# Substitutions in a nanobody designed against Fe2+ transport system protein A

The target, Fe2+ transport system protein A from environmental samples (possibly a single domain of it): MTIPLSVTPPGAVAVVVDVDAGPGLRSRLMNMGFVAGARVRVLENGGGHLLVSVGEGPGRTVVLSRGAANKIIVEVETRPGPEKALR

The starting nanobody, numbered sequentially along its chain: QVQLQESGGGLVQPGGSLRLSCAASGSIFSRNLAGWYRQDPGKGRELVALIDSGGNTYYAGSVKGRFTISRDNAKNTVYLEMSSLKPEDTAVYYCNALVWVSPSGLDTFWGQGTQVTVSS

Structure prediction before any mutation:
């Protein structure tokens, strides 16, 4: 499931697919770790800013404006429900 | 198990308006991500609009300023208000929810779709 990071549910694990921004903002986001294939997790999403973790393991915590997060496209990790997995 | 049912599609002239509705089994929209996607024949599903549990919205560039997503938590329903409709908005519109299903994690549910046709 591919969605903007700005509306990715808190607690979800996702992978960066693309940064759909102009060259300046794109470079700044990439320097913060938002590159294709990077793992991200939304820690908080309440209003004008997001708190996210970027990278493997504990990662690095980053604060993003909602506007910047709108430009980061992620693939959200999803699983079948427990009744399908358990039988 | 989450079930989603779309309604409100139909035939409309260019410049017209429609309101799509998506009713859910149970009160899922207040706690999860919901939205609308559309599909042209021969293409994949395109994101149209999303609304999260905090009321934050996202719109595809092609519909921004013309479409409005909203939700009514009391009715467990998400709406898409479409205005200034163009022939290129013709598609099957699908409701979608991204739902925490404990303990298995995050899962995706789709409605069956509703046809919107914009033609003179």
């Amino acid at each position: 499931m591919t969605i903007p990071l700005s509306v990715t549910p808190p607690g979800a694990v996702a992978v960066v697919v693309d940064v759909d921004a102009g060259p300046g903002l794109r470079s700044r986001l990439m320097n913060m770790g938002f590159v294709a294939g990077a793992r991200v997790r939304v820690l908080e999403n309440g209003g004008g800013h997001l708190l996210v973790s970027v990278g493997e393991g504990p990662g690095r915590t980053v604060v993003l404006s909602r506007g910047a997060a709108n430009k980061i496209i992620v693939e959200v990790e999803t699983r079948p429900g427990p009744e399908k997995a358990l039988r | 198990q989450v079930q989603l049912q779309e309604s409100g599609g139909g035939l409309v002239q260019p410049g017209g308006s429609l309101r799509l509705s998506c009713a859910a089994s149970g009160s899922i929209f207040s706690r999860n991500l919901a939205g609308w996607y559309r599909q042209d024949p021969g293409k994949g599903r395109e994101l149209v609009a999303l609304i999260d549990s905090g009321g934050n919205t996202y719109y595809a560039g092609s519909v921004k300023g013309r479409f409005t997503i909203s939700r009514d938590n009391a009715k467990n329903t998400v709406y898409l208000e479409m205005s200034s409709l163009k022939p290129e908005d013709t598609a099957v519109y699908y409701c979608n929810a991204l739902v925490w299903v404990s303990p298995s994690g995050l899962d995706t549910f789709w409605g069956q779709g509703t046809q919107v046709t914009v033609s003179s």

All structures and outcomes here come from computation, and none reflects a measured affinity.

## L to V at position 50

The first variant changed L to V at position 50 of the nanobody, in CDR2, and ranked far worse than the starting design, which remained the template. L50 had rested against target I3 and V7, whereas the variant could not be placed reliably on the target. Valine is shorter and branches next to the backbone, so it may have fitted this hydrophobic patch poorly.

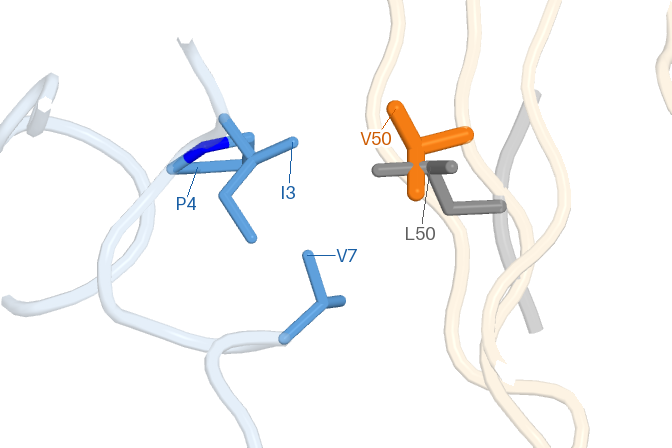
L to V at position 50 beside target I3, P4 and V7, with the old side chain gray, the new one orange and target residues blue. Here and below, any dashes link polar atoms that lie close in one sampled model; the text counts only contacts that most of the models share.

## Y to L at position 58

Substituting Y to L at position 58, in CDR2, was predicted to diminish binding sharply. Y58 had lain against target P4, and without it no dependable binding mode emerged. Aromatic rings offer proline a flat face to stack on, which leucine probably could not imitate.

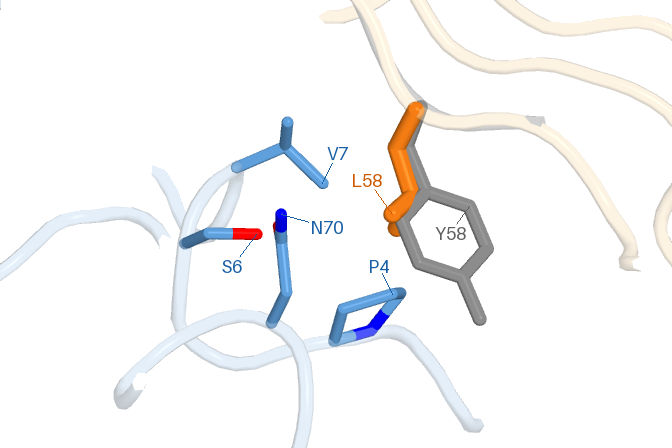
Y to L at position 58, laid onto the template's pose, with target P4, S6, V7 and N70.

## D to K at position 52

The variant with D to K at position 52, also in CDR2, was expected to be a much weaker binder. D52 had only grazed target S6, V7 and N45, yet lysine left the docking uncertain. Such light contacts hardly explain the loss, though greater length or reversed charge could have mattered.

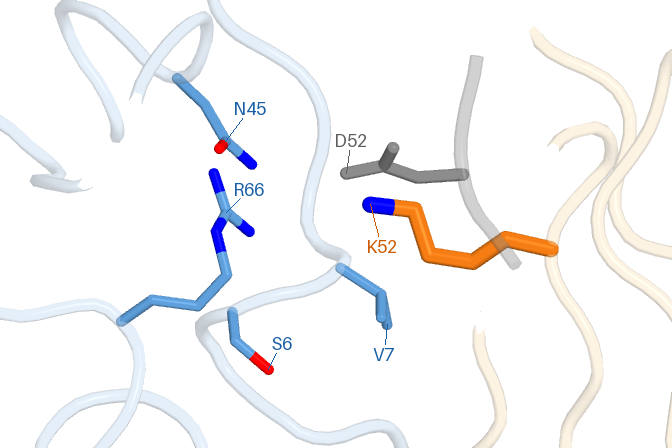
D to K at position 52, with target S6, V7, N45 and R66.

## L to F at position 33

In CDR1, L to F at position 33 was computed to be highly unfavorable. L33 had shared target I3 and V7 with the nanobody's L50, but the variant found no convincing orientation. Phenylalanine is also hydrophobic, which suggests that the site depended on side-chain shape.

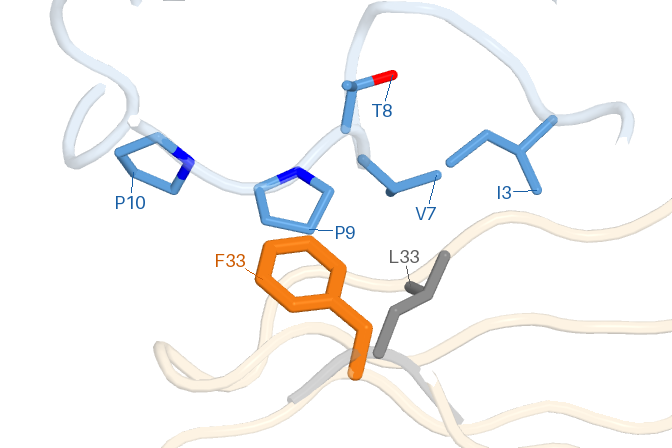
L to F at position 33, with target I3, V7, T8, P9 and P10.

## N to K at position 56 and N to Q at position 96

Combining N to K at position 56 (CDR2) with N to Q at position 96 (CDR3) gave a variant that ranked far worse. N56 had leaned on target R66 and N96 had brushed target M1, but the new complex could not be modelled reliably. Lysine beside arginine may have caused repulsion, although neither substitution was tested alone.

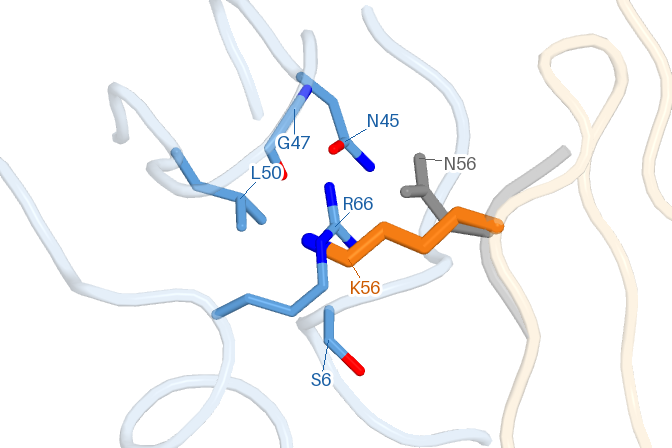
N to K at position 56, laid onto the template's pose, with target S6, N45, G47, L50 and R66.

## L to P at position 33 and W to Y at position 100

Together, L to P at position 33 and W to Y at position 100 were predicted to diminish binding severely, leaving no well-defined complex. L33 had met target I3 and V7, while W100, in CDR3, had covered target G11 and A12. Proline constrains the backbone and tyrosine offers a smaller ring system, so either could have been responsible.

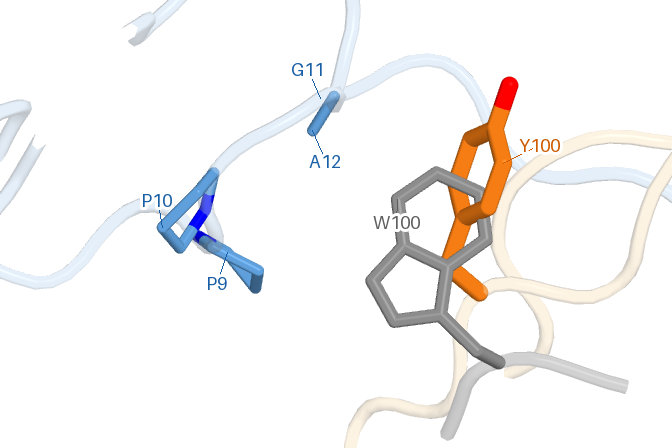
W to Y at position 100, laid onto the template's pose, with target P9, P10, G11 and A12.

## D to E at position 52

The substitution D to E at position 52 ranked worse than the template. Where D52 had skimmed target S6, V7 and N45, E52 pressed against V7, and the nanobody shifted on the target. Because the charge was preserved, the extra length was the likely problem.

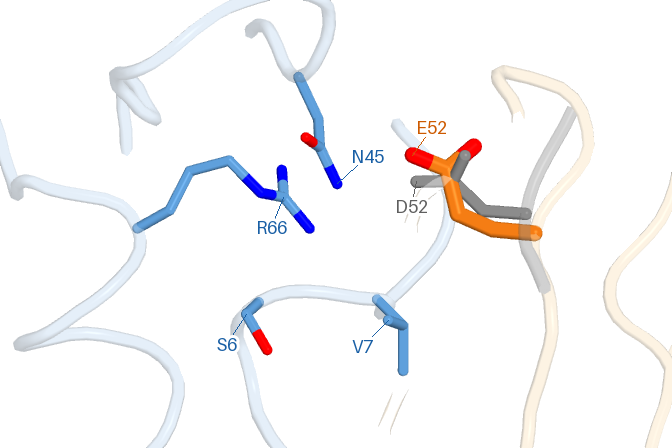
D to E at position 52, with target S6, V7, N45 and R66.

## Y to M at position 58

With Y to M at position 58, the nanobody was expected to be a far weaker binder. The contact of Y58 with target P4 gave way to an unresolved binding mode. Flexible methionine failed as leucine had, consistent with a need for tyrosine's ring, its hydroxyl or both.

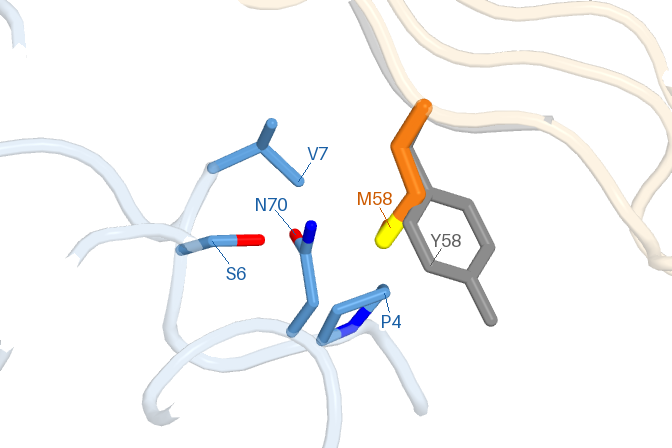
Y to M at position 58, laid onto the template's pose, with target P4, S6, V7 and N70.

## L to I at position 33

Changing L to I at position 33 was computed to be strongly unfavorable. Leucine had fitted against target I3 and V7, but its isomer yielded no trustworthy complex. Since the two differ in branching and not in size, this again pointed to shape.

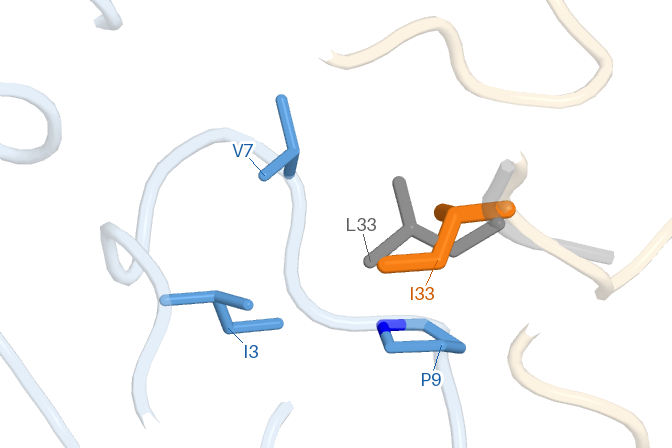
L to I at position 33, with target I3, V7 and P9.

## L to P at position 106 and T to V at position 108

A CDR3 variant carrying L to P at position 106 and T to V at position 108 ranked far worse and had no clear placement. L106 had formed a main-chain hydrogen bond with target R79, while T108 had lightly touched target M1 and T78. Proline lacks an amide hydrogen and may have disrupted that backbone pairing, but valine's effect could not be separated.

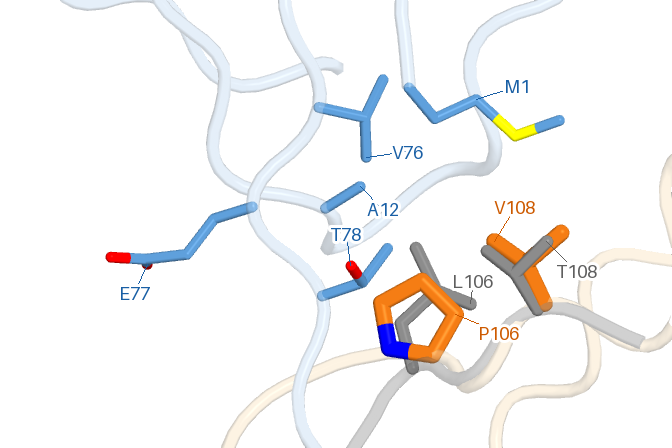
L to P at position 106 and T to V at position 108, laid onto the template's pose, with target M1, A12, V76, E77 and T78.

## N to W at position 96

The substitution N to W at position 96 was predicted to boost binding, and this variant became the template. N96 had only brushed target M1, whereas W96 settled against target I3. Elsewhere, framework residue Y37 gained a hydrogen bond to the backbone of target T2, and the nanobody's L98 reached target V76. The large indole probably filled space beside the target's hydrophobic N-terminus and seated the nanobody more closely.

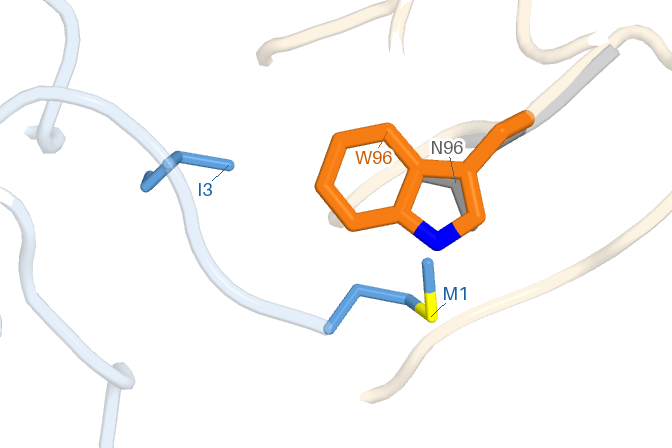
N to W at position 96, with target M1 and I3.

## N to W at position 56 and V to W at position 101

Introducing N to W at position 56 and V to W at position 101 produced what was expected to be a much weaker binder than the W96 template. N56 had adjoined target R66, and V101, in CDR3, had just reached target R79. The variant could not be docked with any certainty, perhaps because one or both tryptophans were too bulky.

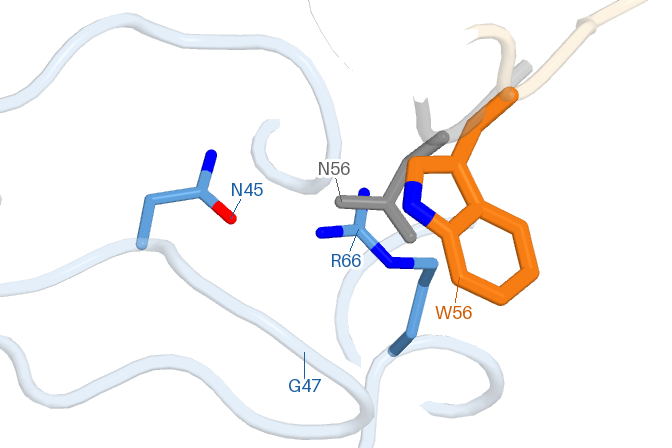
N to W at position 56, with target N45, G47 and R66.

## L to I at position 33 and N to D at position 56

Pairing L to I at position 33 with N to D at position 56 was computed to be very unfavorable. L33 had contacted target I3 and V7, and N56 target R66, but no credible arrangement survived. Aspartate might have attracted the arginine, yet I33 alone had been costly on the earlier template, so little could be learned about D56.

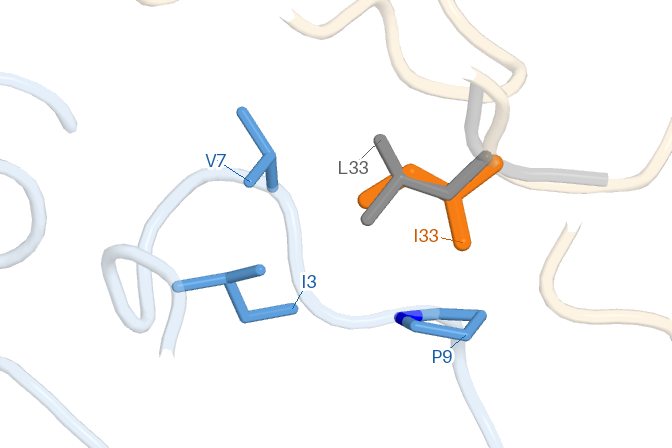
L to I at position 33, with target I3, V7 and P9.

## D to V at position 52 and Y to F at position 58

The variant with D to V at position 52 and Y to F at position 58 ranked far worse, and its position on the target was uncertain. In this template, D52 lay against target V7, and Y58 against target P4 and N70. Both substitutions removed polar groups, so the carboxylate, the hydroxyl or both may have mattered.

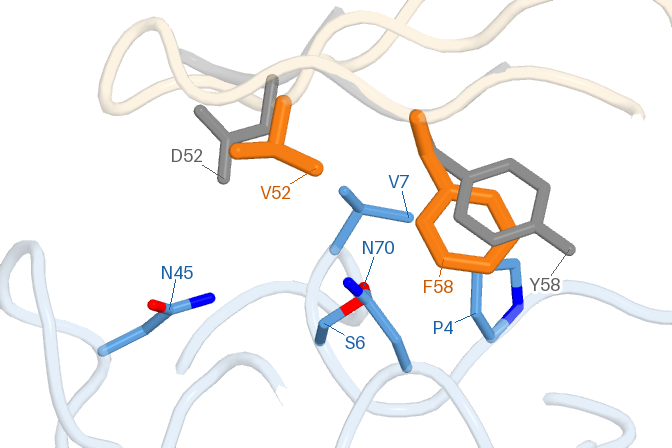
D to V at position 52 and Y to F at position 58, laid onto the template's pose, with target P4, S6, V7, N45 and N70.

## S to P at position 53 and T to D at position 108

Making S to P at position 53 and T to D at position 108 together was predicted to boost binding, and both were carried into the template. T108 had merely grazed target T78, whereas D108 formed a salt bridge and a backbone hydrogen bond with target K84. Position 53, in CDR2, had no lasting target contact before or after. The charge pair was the more visible explanation, but proline could have helped by stiffening its loop.

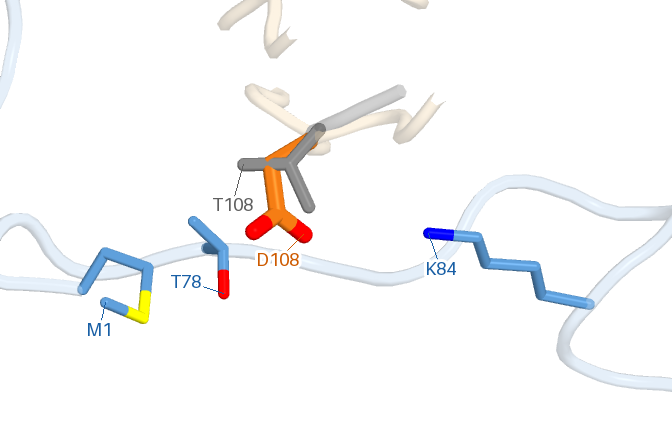
T to D at position 108, with target M1, T78 and K84.

## L to I at position 106

The substitution L to I at position 106 ranked better and joined the template. I106 kept leucine's main-chain hydrogen bond with target R79 and added contacts with target P9 and A12, while the nanobody's L33 also reached P9. Isoleucine favors an extended backbone, which may have supported the pairing while directing its side chain toward these small nonpolar residues.

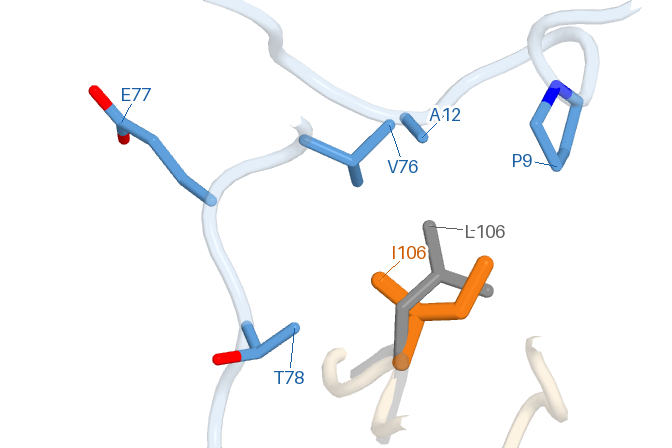
L to I at position 106, with target P9, A12, V76, E77 and T78.

## I to Y at position 106

On that template, I to Y at position 106 was predicted to diminish binding greatly. Y106 retained the contacts with target P9, A12 and R79 and even added a hydrogen bond to the backbone of target P10. However, the nanobody's L33 lost target P9, its L50 lost V7, and its W100 lost G11. The larger ring apparently pried neighboring surfaces apart, outweighing the local gain.

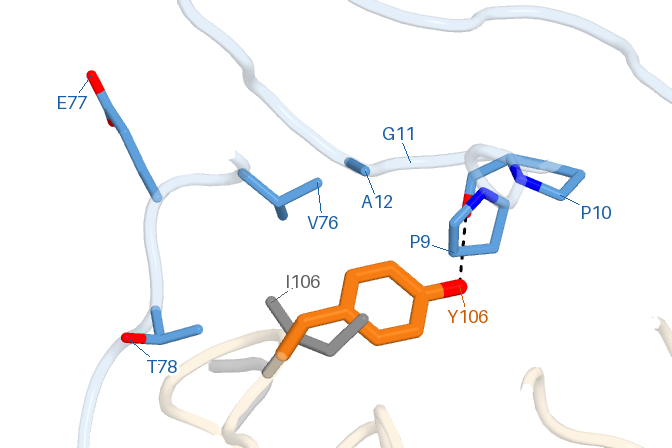
I to Y at position 106, with target P9, P10, G11, A12, V76, E77 and T78.

## L to I at position 50

The variant with L to I at position 50 was expected to be a weaker binder than the I106 template. Like leucine, I50 touched target I3 and V7, but the nanobody's L33 lost its contact with I3. Together with the valine result, this suggested that branching next to the backbone disturbed the shared hydrophobic patch.

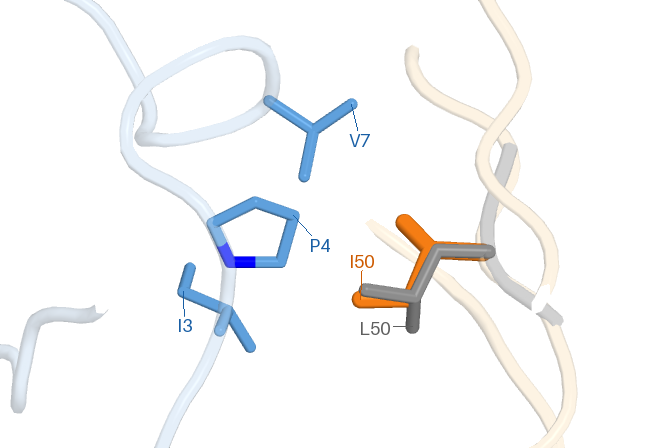
L to I at position 50, with target I3, P4 and V7.

## The final design and what the target favors

The best design carried S to P at position 53, N to W at position 96, L to I at position 106 and T to D at position 108. It ranked far better than the start, and its interface was predicted with confidence.

Final sequence: QVQLQESGGGLVQPGGSLRLSCAASGSIFSRNLAGWYRQDPGKGRELVALIDPGGNTYYAGSVKGRFTISRDNAKNTVYLEMSSLKPEDTAVYYCWALVWVSPSGIDDFWGQGTQVTVSS

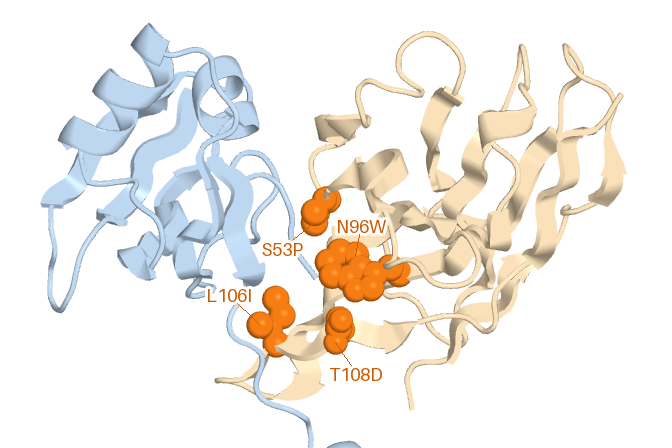
The final complex, with the target pale blue, the nanobody pale orange and side chains that differ from the start as orange spheres.

The predictions favored a closely fitted hydrophobic surface over the target's N-terminal segment. The nanobody's L33 and L50 covered target I3 and V7, its W96 met M1 and I3, and its framework residues Y37 and W110 also lay against M1. Further along, nanobody Y58 covered target P4 and N70, L98 met P9 and V76, and W100 lay over G11 and A12.

Toward the target's C-terminus, the predictions favored backbone pairing and negative charge. Nanobody I106 hydrogen-bonded to the main chain of target R79, and nanobody D107 and D108 formed salt bridges with target K84. In CDR2, the small polar D52 and N56 were never improved upon, although position 56 was changed only in combination.

The predictions argued against replacing leucine at positions 33 and 50, even with its isomer, and against a longer side chain at 52, a nonaromatic one at 58 or a bulky ring at 106. They favored a large aromatic residue at 96 and a compact, branched one at 106, which added contacts while preserving the fit of their neighbors.